Engineer: The target is a CRISPR-associated protein from Desulfobulbus, possibly a single domain of it, and the binder is an 86-residue minibinder.

Target sequence: MPRVFLFFNHTLTEDQREALSRELTVTKIVLPPEELRSLWAAIPPDSPTLKDILVPVCSWLEKQSAAGDFILIQGEFGACYLLVQHALEFGLVPVYSTTERHAREKHLPDGRVQLEHTFDHVRFRRYGV

Starting binder: MRIIRKSDGSFQLIAKFPMKEFEEAMELGLELGARYKVDVSLDLNPSNGTPDNPQFAIIFSGIEDEEDLREMVRAIEEFERRIAAR

Where do they meet?

Analyst: Binder V40, L42 and L44 pair backbone to backbone with target L31, I29 and T27, along a strand edge. The binder's first helix lies alongside, reaching from target L12 and R17 to E34 and R37. All structures and binding effects here are computed, not measured, and may be mistaken.

Engineer: Take S41->N, on the binder's pairing strand. The serine only grazes target K28, I29 and V30.

Analyst: Computed binding goes up, and this becomes the working design. The asparagine rests against target V30. Its extra reach may help, though that contact need not be the cause.

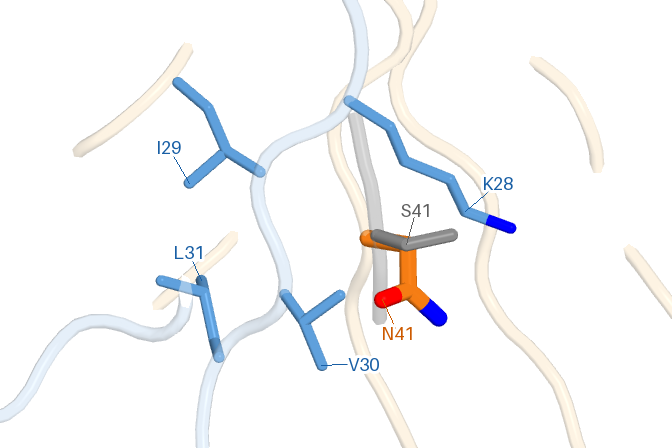
S41->N beside target K28, I29, V30 and L31, with the old side chain gray, the new one orange and target residues blue. Throughout, dashed lines are the polar contacts of just the one model drawn; the description keeps to bonds found in a majority of the models.

Engineer: What about L30->D with V40->I? The helix leucine touches target T11, L31 and R37, and the strand valine lies against target L31.

Analyst: Predicted affinity decreases, so neither is kept. The aspartate hydrogen-bonds to target T11 and forms a salt bridge with R37 but leaves L31, while the isoleucine keeps the valine's contacts. Partly burying a charge may cost more than those bonds repay, but either swap could be responsible.

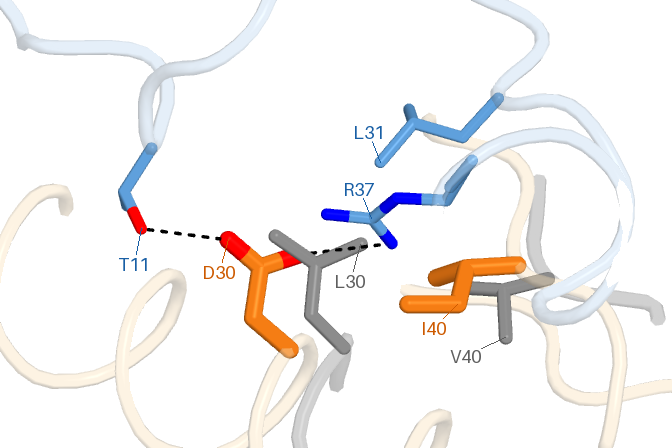
L30->D and V40->I with target T11, L31 and R37.

Engineer: And G33->Q with N45->H? The helix glycine has no stable contact, and the loop asparagine brushes target T27.

Analyst: The calculation favors the pair, and both join the working design. The glutamine hydrogen-bonds to target R37 and the backbone of P32, while the histidine settles against target T27. Both plausibly fill gaps, though their contributions aren't separated here.

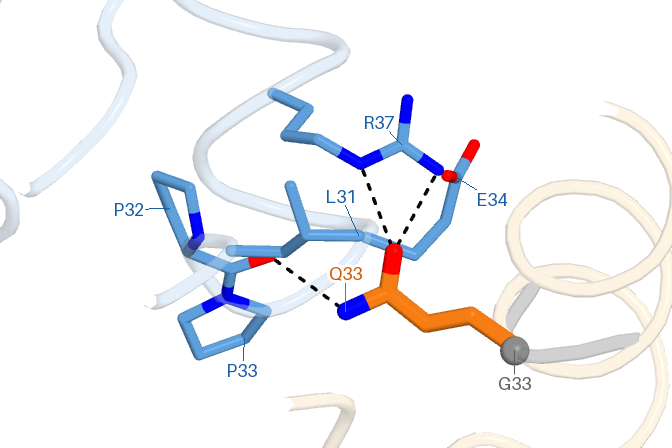
G33->Q with target P32, P33 and R37.

Engineer: Suppose Q33->G comes with Q55->M. Binder Q33 makes those hydrogen bonds, while Q55, on the binder's fourth strand, has no lasting target contact.

Analyst: That variant underperforms in silico and is dropped. The glycine hardly reaches target R37, the methionine finds no partner, and binder N41 leaves target V30. The missing hydrogen bonds are the likeliest cause.

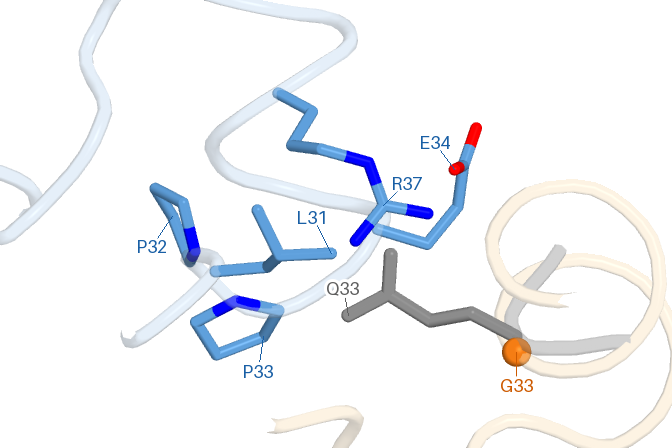
Q33->G with target P32, P33 and R37.

Engineer: How does F22->W fare? This helix phenylalanine sits against target L12, T13 and R17.

Analyst: Predicted affinity increases, and the working design takes the swap. The tryptophan contacts target T11, L12 and R17 and hydrogen-bonds to the L12 backbone. Its larger ring carries an NH donor that phenylalanine lacks, which probably outweighs the loss of binder E23's hydrogen bond to the target E14 backbone.

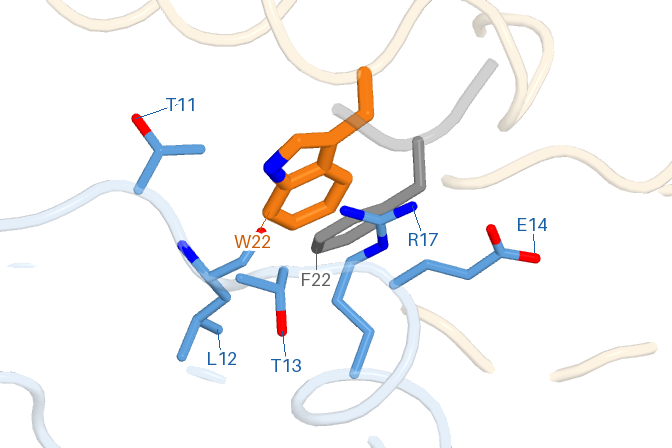
F22->W with target T11, L12, T13 and R17.

Engineer: D43->N changes a strand residue that forms a salt bridge with target K28. What happens?

Analyst: Computed binding goes down sharply, so the aspartate stays. The asparagine only skims target T27 and K28. Since the side chains are similar in size, losing the negative charge beside that lysine is the probable cause.

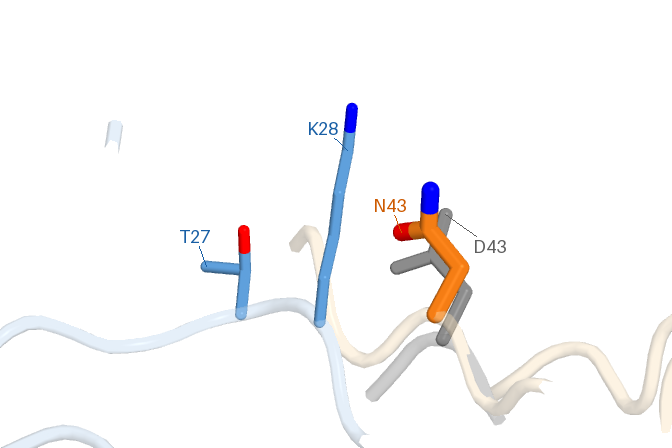
D43->N with target T27 and K28.

Engineer: And Q33->N? The glutamine bonds to target R37 and the P32 backbone, and now also touches target P33.

Analyst: It is predicted to be very damaging and is set aside. The asparagine retains only the bond to target R37. It has the same amide on a chain shorter by one carbon, so reach appears to matter.

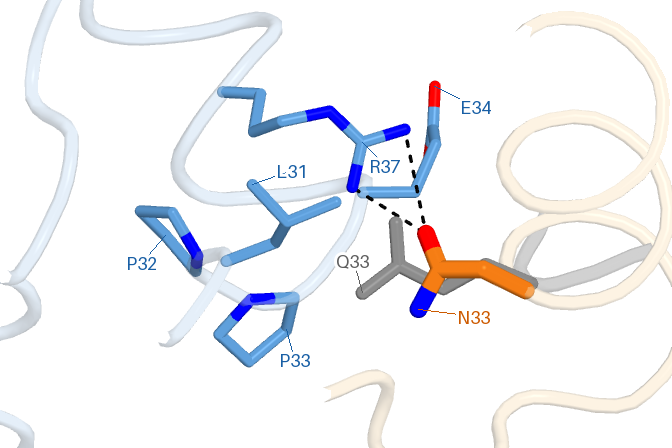
Q33->N with target P32, P33 and R37.

Engineer: Consider Q33->R with N41->D. The glutamine spans target P32, P33 and R37, and the asparagine touches target V30.

Analyst: The calculation strongly disfavors this, and neither is kept. The arginine holds the target P32 backbone and forms a salt bridge with target E34, but binder K37 loses its own bridge to that glutamate. The new positive charge also sits near target R37, where repulsion is plausible. The aspartate makes only faint contact and may share the blame.

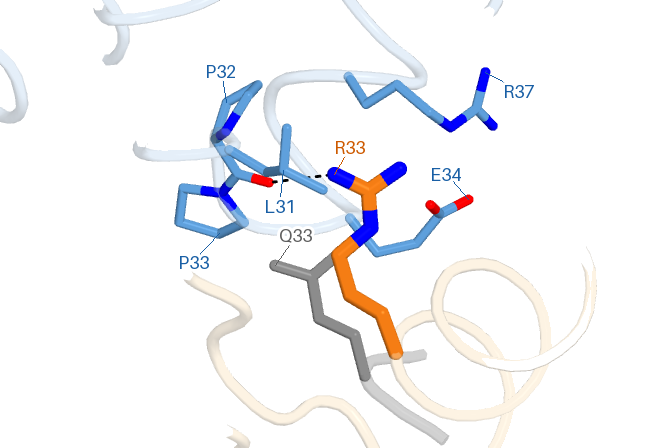
Q33->R with target P32, E34 and R37.

Engineer: What of L30->Q with L42->V? Binder L30 now leans on target R37, and binder L42 pairs with and rests against target I29.

Analyst: Computed binding is about level, so the working design stands. Both new residues preserve those contacts, and the glutamine adds a hydrogen bond to target T11. Packing is lost at target T27, V30 and P33 but gained around binder W22, so the changes may cancel.

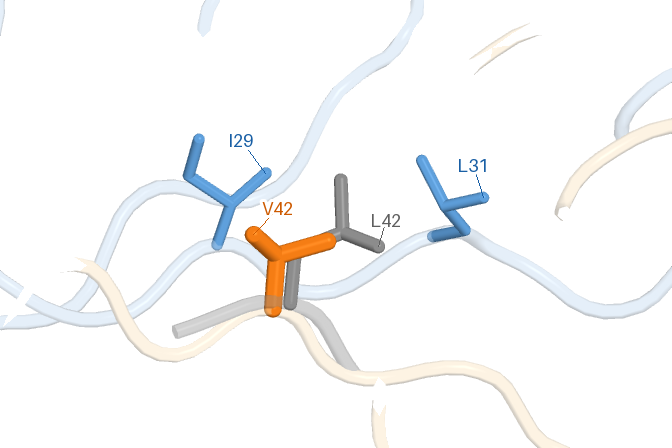
L42->V with target I29 and L31.

Engineer: N41->Y replaces the asparagine lying on target V30. What is the result?

Analyst: It is predicted to be tolerated, with no real gain, and isn't adopted. The tyrosine lies on the same valine, suggesting there is room for a ring but little use for it.

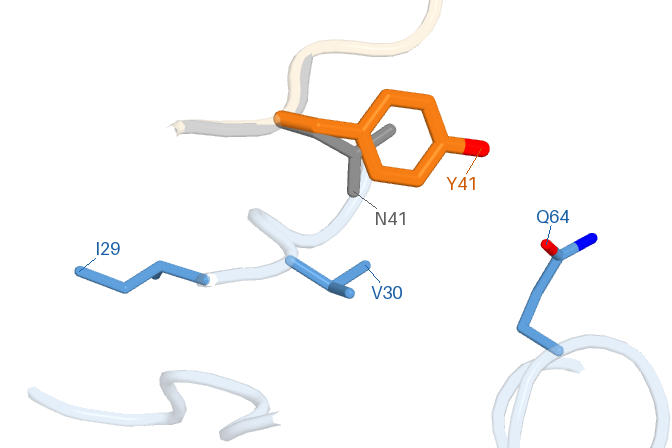
N41->Y with target I29, V30 and Q64.

Engineer: How about Q33->L with H45->Q? The glutamine hydrogen-bonds to target P32 and R37, and the histidine touches target T27.

Analyst: Predicted affinity decreases steeply, and both are discarded. The leucine contacts target L31, E34 and R37 without hydrogen bonds, and binder A34 and K37 lose hold of target E34. Binder Q45 still touches target T27. Hydrophobic packing seems a poor substitute for the amide's bonds, though the swaps aren't separated.

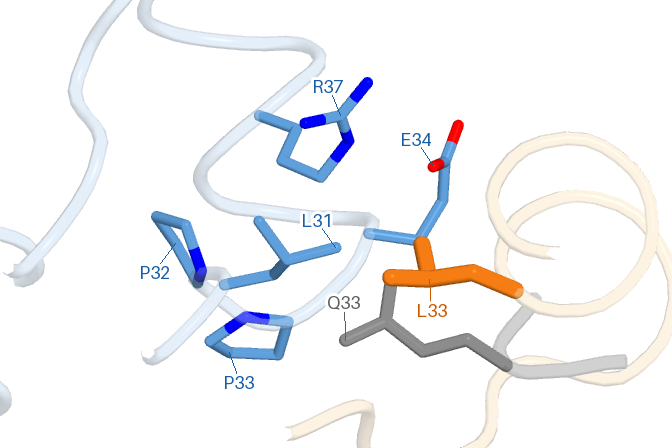
Q33->L with target L31, P32, E34 and R37.

Engineer: And Q33->V with V40->W? The glutamine has those same bonds, and binder V40 pairs with target L31.

Analyst: This underperforms badly in silico and is dropped. The binder shifts position, and its new valine touches only target E34. The tryptophan contacts target L31 but loses the backbone hydrogen bond. Its bulk may pry the strands apart, compounding the loss of the glutamine.

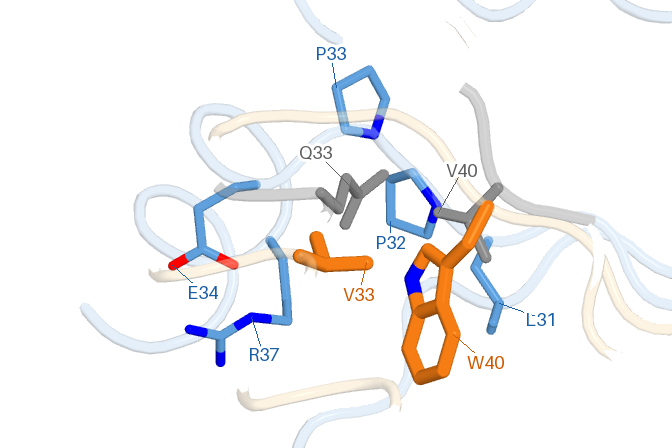
Q33->V and V40->W with target L31, P32, E34 and R37.

Engineer: What does H45->D do, where the loop histidine rests on target T27?

Analyst: Predicted affinity hardly moves, and the histidine stays. The aspartate just brushes target T27 and K28, while binder D43 gains packing against that lysine. Close contact from this loop position appears dispensable.

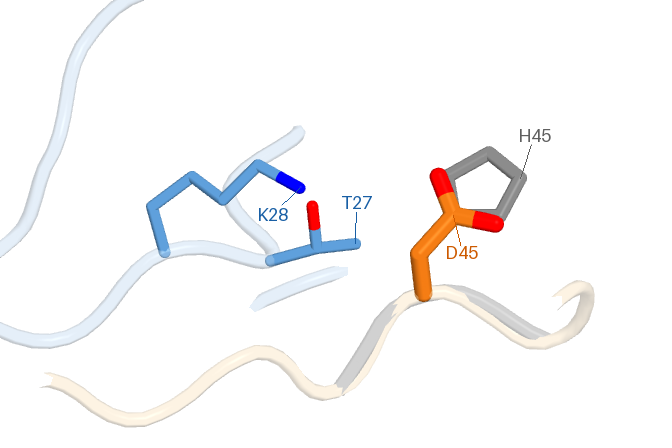
H45->D with target T27 and K28.

Engineer: And H45->Y, starting from the same contact with target T27?

Analyst: Computed binding goes down, so it isn't kept. The tyrosine still touches target T27. Elsewhere, binder Q33 slips off target P33 and binder E23 regains its bond to the target E14 backbone. These contacts don't clearly explain the decline.

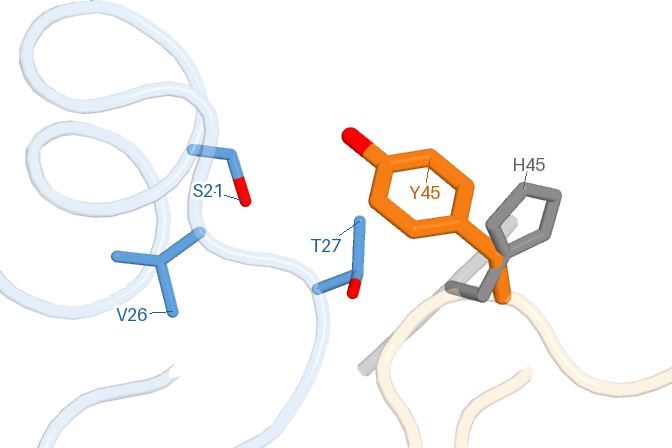
H45->Y with target S21, V26 and T27.

Engineer: Take M19->V with D43->A. The loop methionine lies against target R17, and the aspartate pairs with the charge of target K28.

Analyst: The pair is predicted to be severely damaging and is rejected. No reliable binding arrangement emerges, so new contacts can't be assigned. Losing the charge fits the D43->N result, but shortening the methionine may also matter.

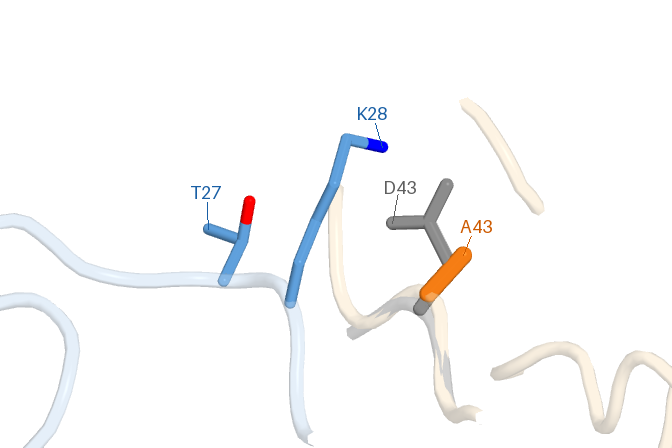
D43->A with target T27 and K28, the variant overlaid on the earlier design's pose.

Engineer: What about E21->D with W22->F? The loop glutamate has no persistent contact, while the tryptophan touches target T11, L12 and R17 and bonds to the L12 backbone.

Analyst: This is disfavored by the calculation, and the working design holds. The aspartate makes no stable contact either. The phenylalanine keeps target L12 and R17 but loses T11 and the hydrogen bond, supporting the inference that tryptophan's size and NH are useful.

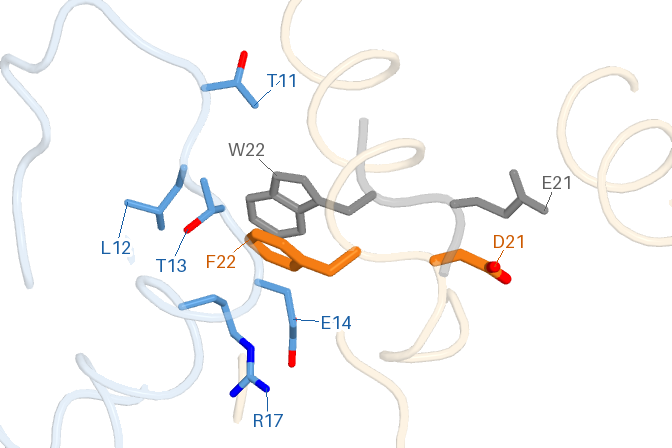
W22->F and E21->D with target T11, L12 and R17.

Engineer: And V40->L with L42->S? These strand residues meet target L31 and I29, respectively, through backbone bonds and packing.

Analyst: Computed binding goes down a long way, so neither is taken. Both positions keep their contacts, but binder D43 loses its salt bridge to target K28, and binder H45 leaves target T27. Serine may cover target I29 poorly, or the larger leucine may disturb the strand's fit.

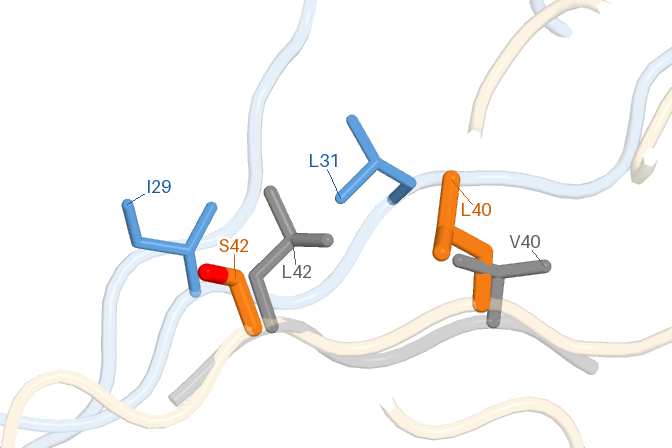
L42->S and V40->L with target I29 and L31.

Engineer: How does N41->E compare, given the asparagine's contact with target V30?

Analyst: Predicted affinity is essentially unchanged, and the asparagine remains. The glutamate only grazes target R3, K28, I29 and V30, and binder D43 trades its salt bridge for packing against target K28. So neither the packing on target V30 nor that exact bridge seems essential, although the aspartate's nearby charge may still count.

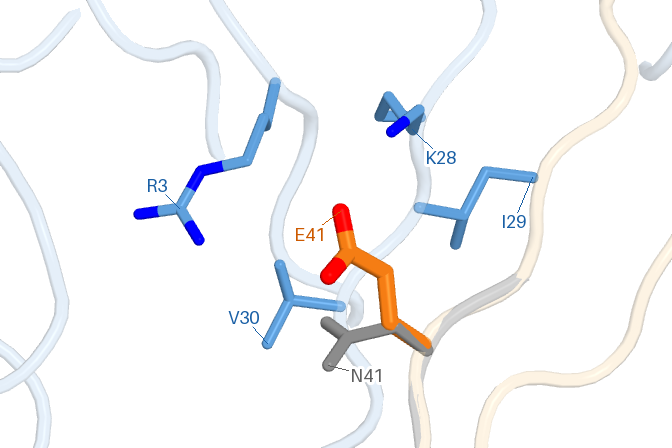
N41->E with target R3, K28, I29 and V30.

Engineer: Which design comes out best overall?

Analyst: The working design carrying S41->N, G33->Q, N45->H and F22->W. It far outperforms the start in silico, and its interface is predicted with confidence.

Final binder: MRIIRKSDGSFQLIAKFPMKEWEEAMELGLELQARYKVDVNLDLHPSNGTPDNPQFAIIFSGIEDEEDLREMVRAIEEFERRIAAR

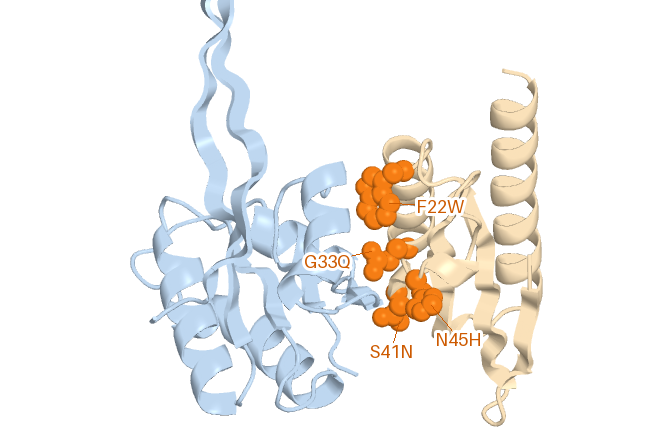
The whole final complex, with the target pale blue, the binder pale orange and side chains that differ from the start as orange spheres.

Engineer: What does this target want from a binder?

Analyst: The predictions favor backbone pairing through binder V40, L42 and L44, with moderately sized hydrophobic side chains against target L31 and I29, and a negative charge at binder 43 beside target K28. On the helix, they favor tryptophan at 22, bonding to the target L12 backbone, and glutamine at 33, long enough to link target P32 and R37. Binder M19 covers target R17, binder L30 meets target R37, and binder A34 and K37 engage target E34.

Binder position 41 is more permissive, with asparagine, tyrosine and glutamate about equal and serine behind. Binder position 45 accepts histidine or aspartate, but tyrosine is disfavored.

The predictions argue most clearly against shortening binder Q33 or neutralizing binder D43. With less certainty, because the swaps come in pairs, they also argue against hydrophobic or positive residues at binder 33, aspartate at 30, added bulk at 40 and serine at 42.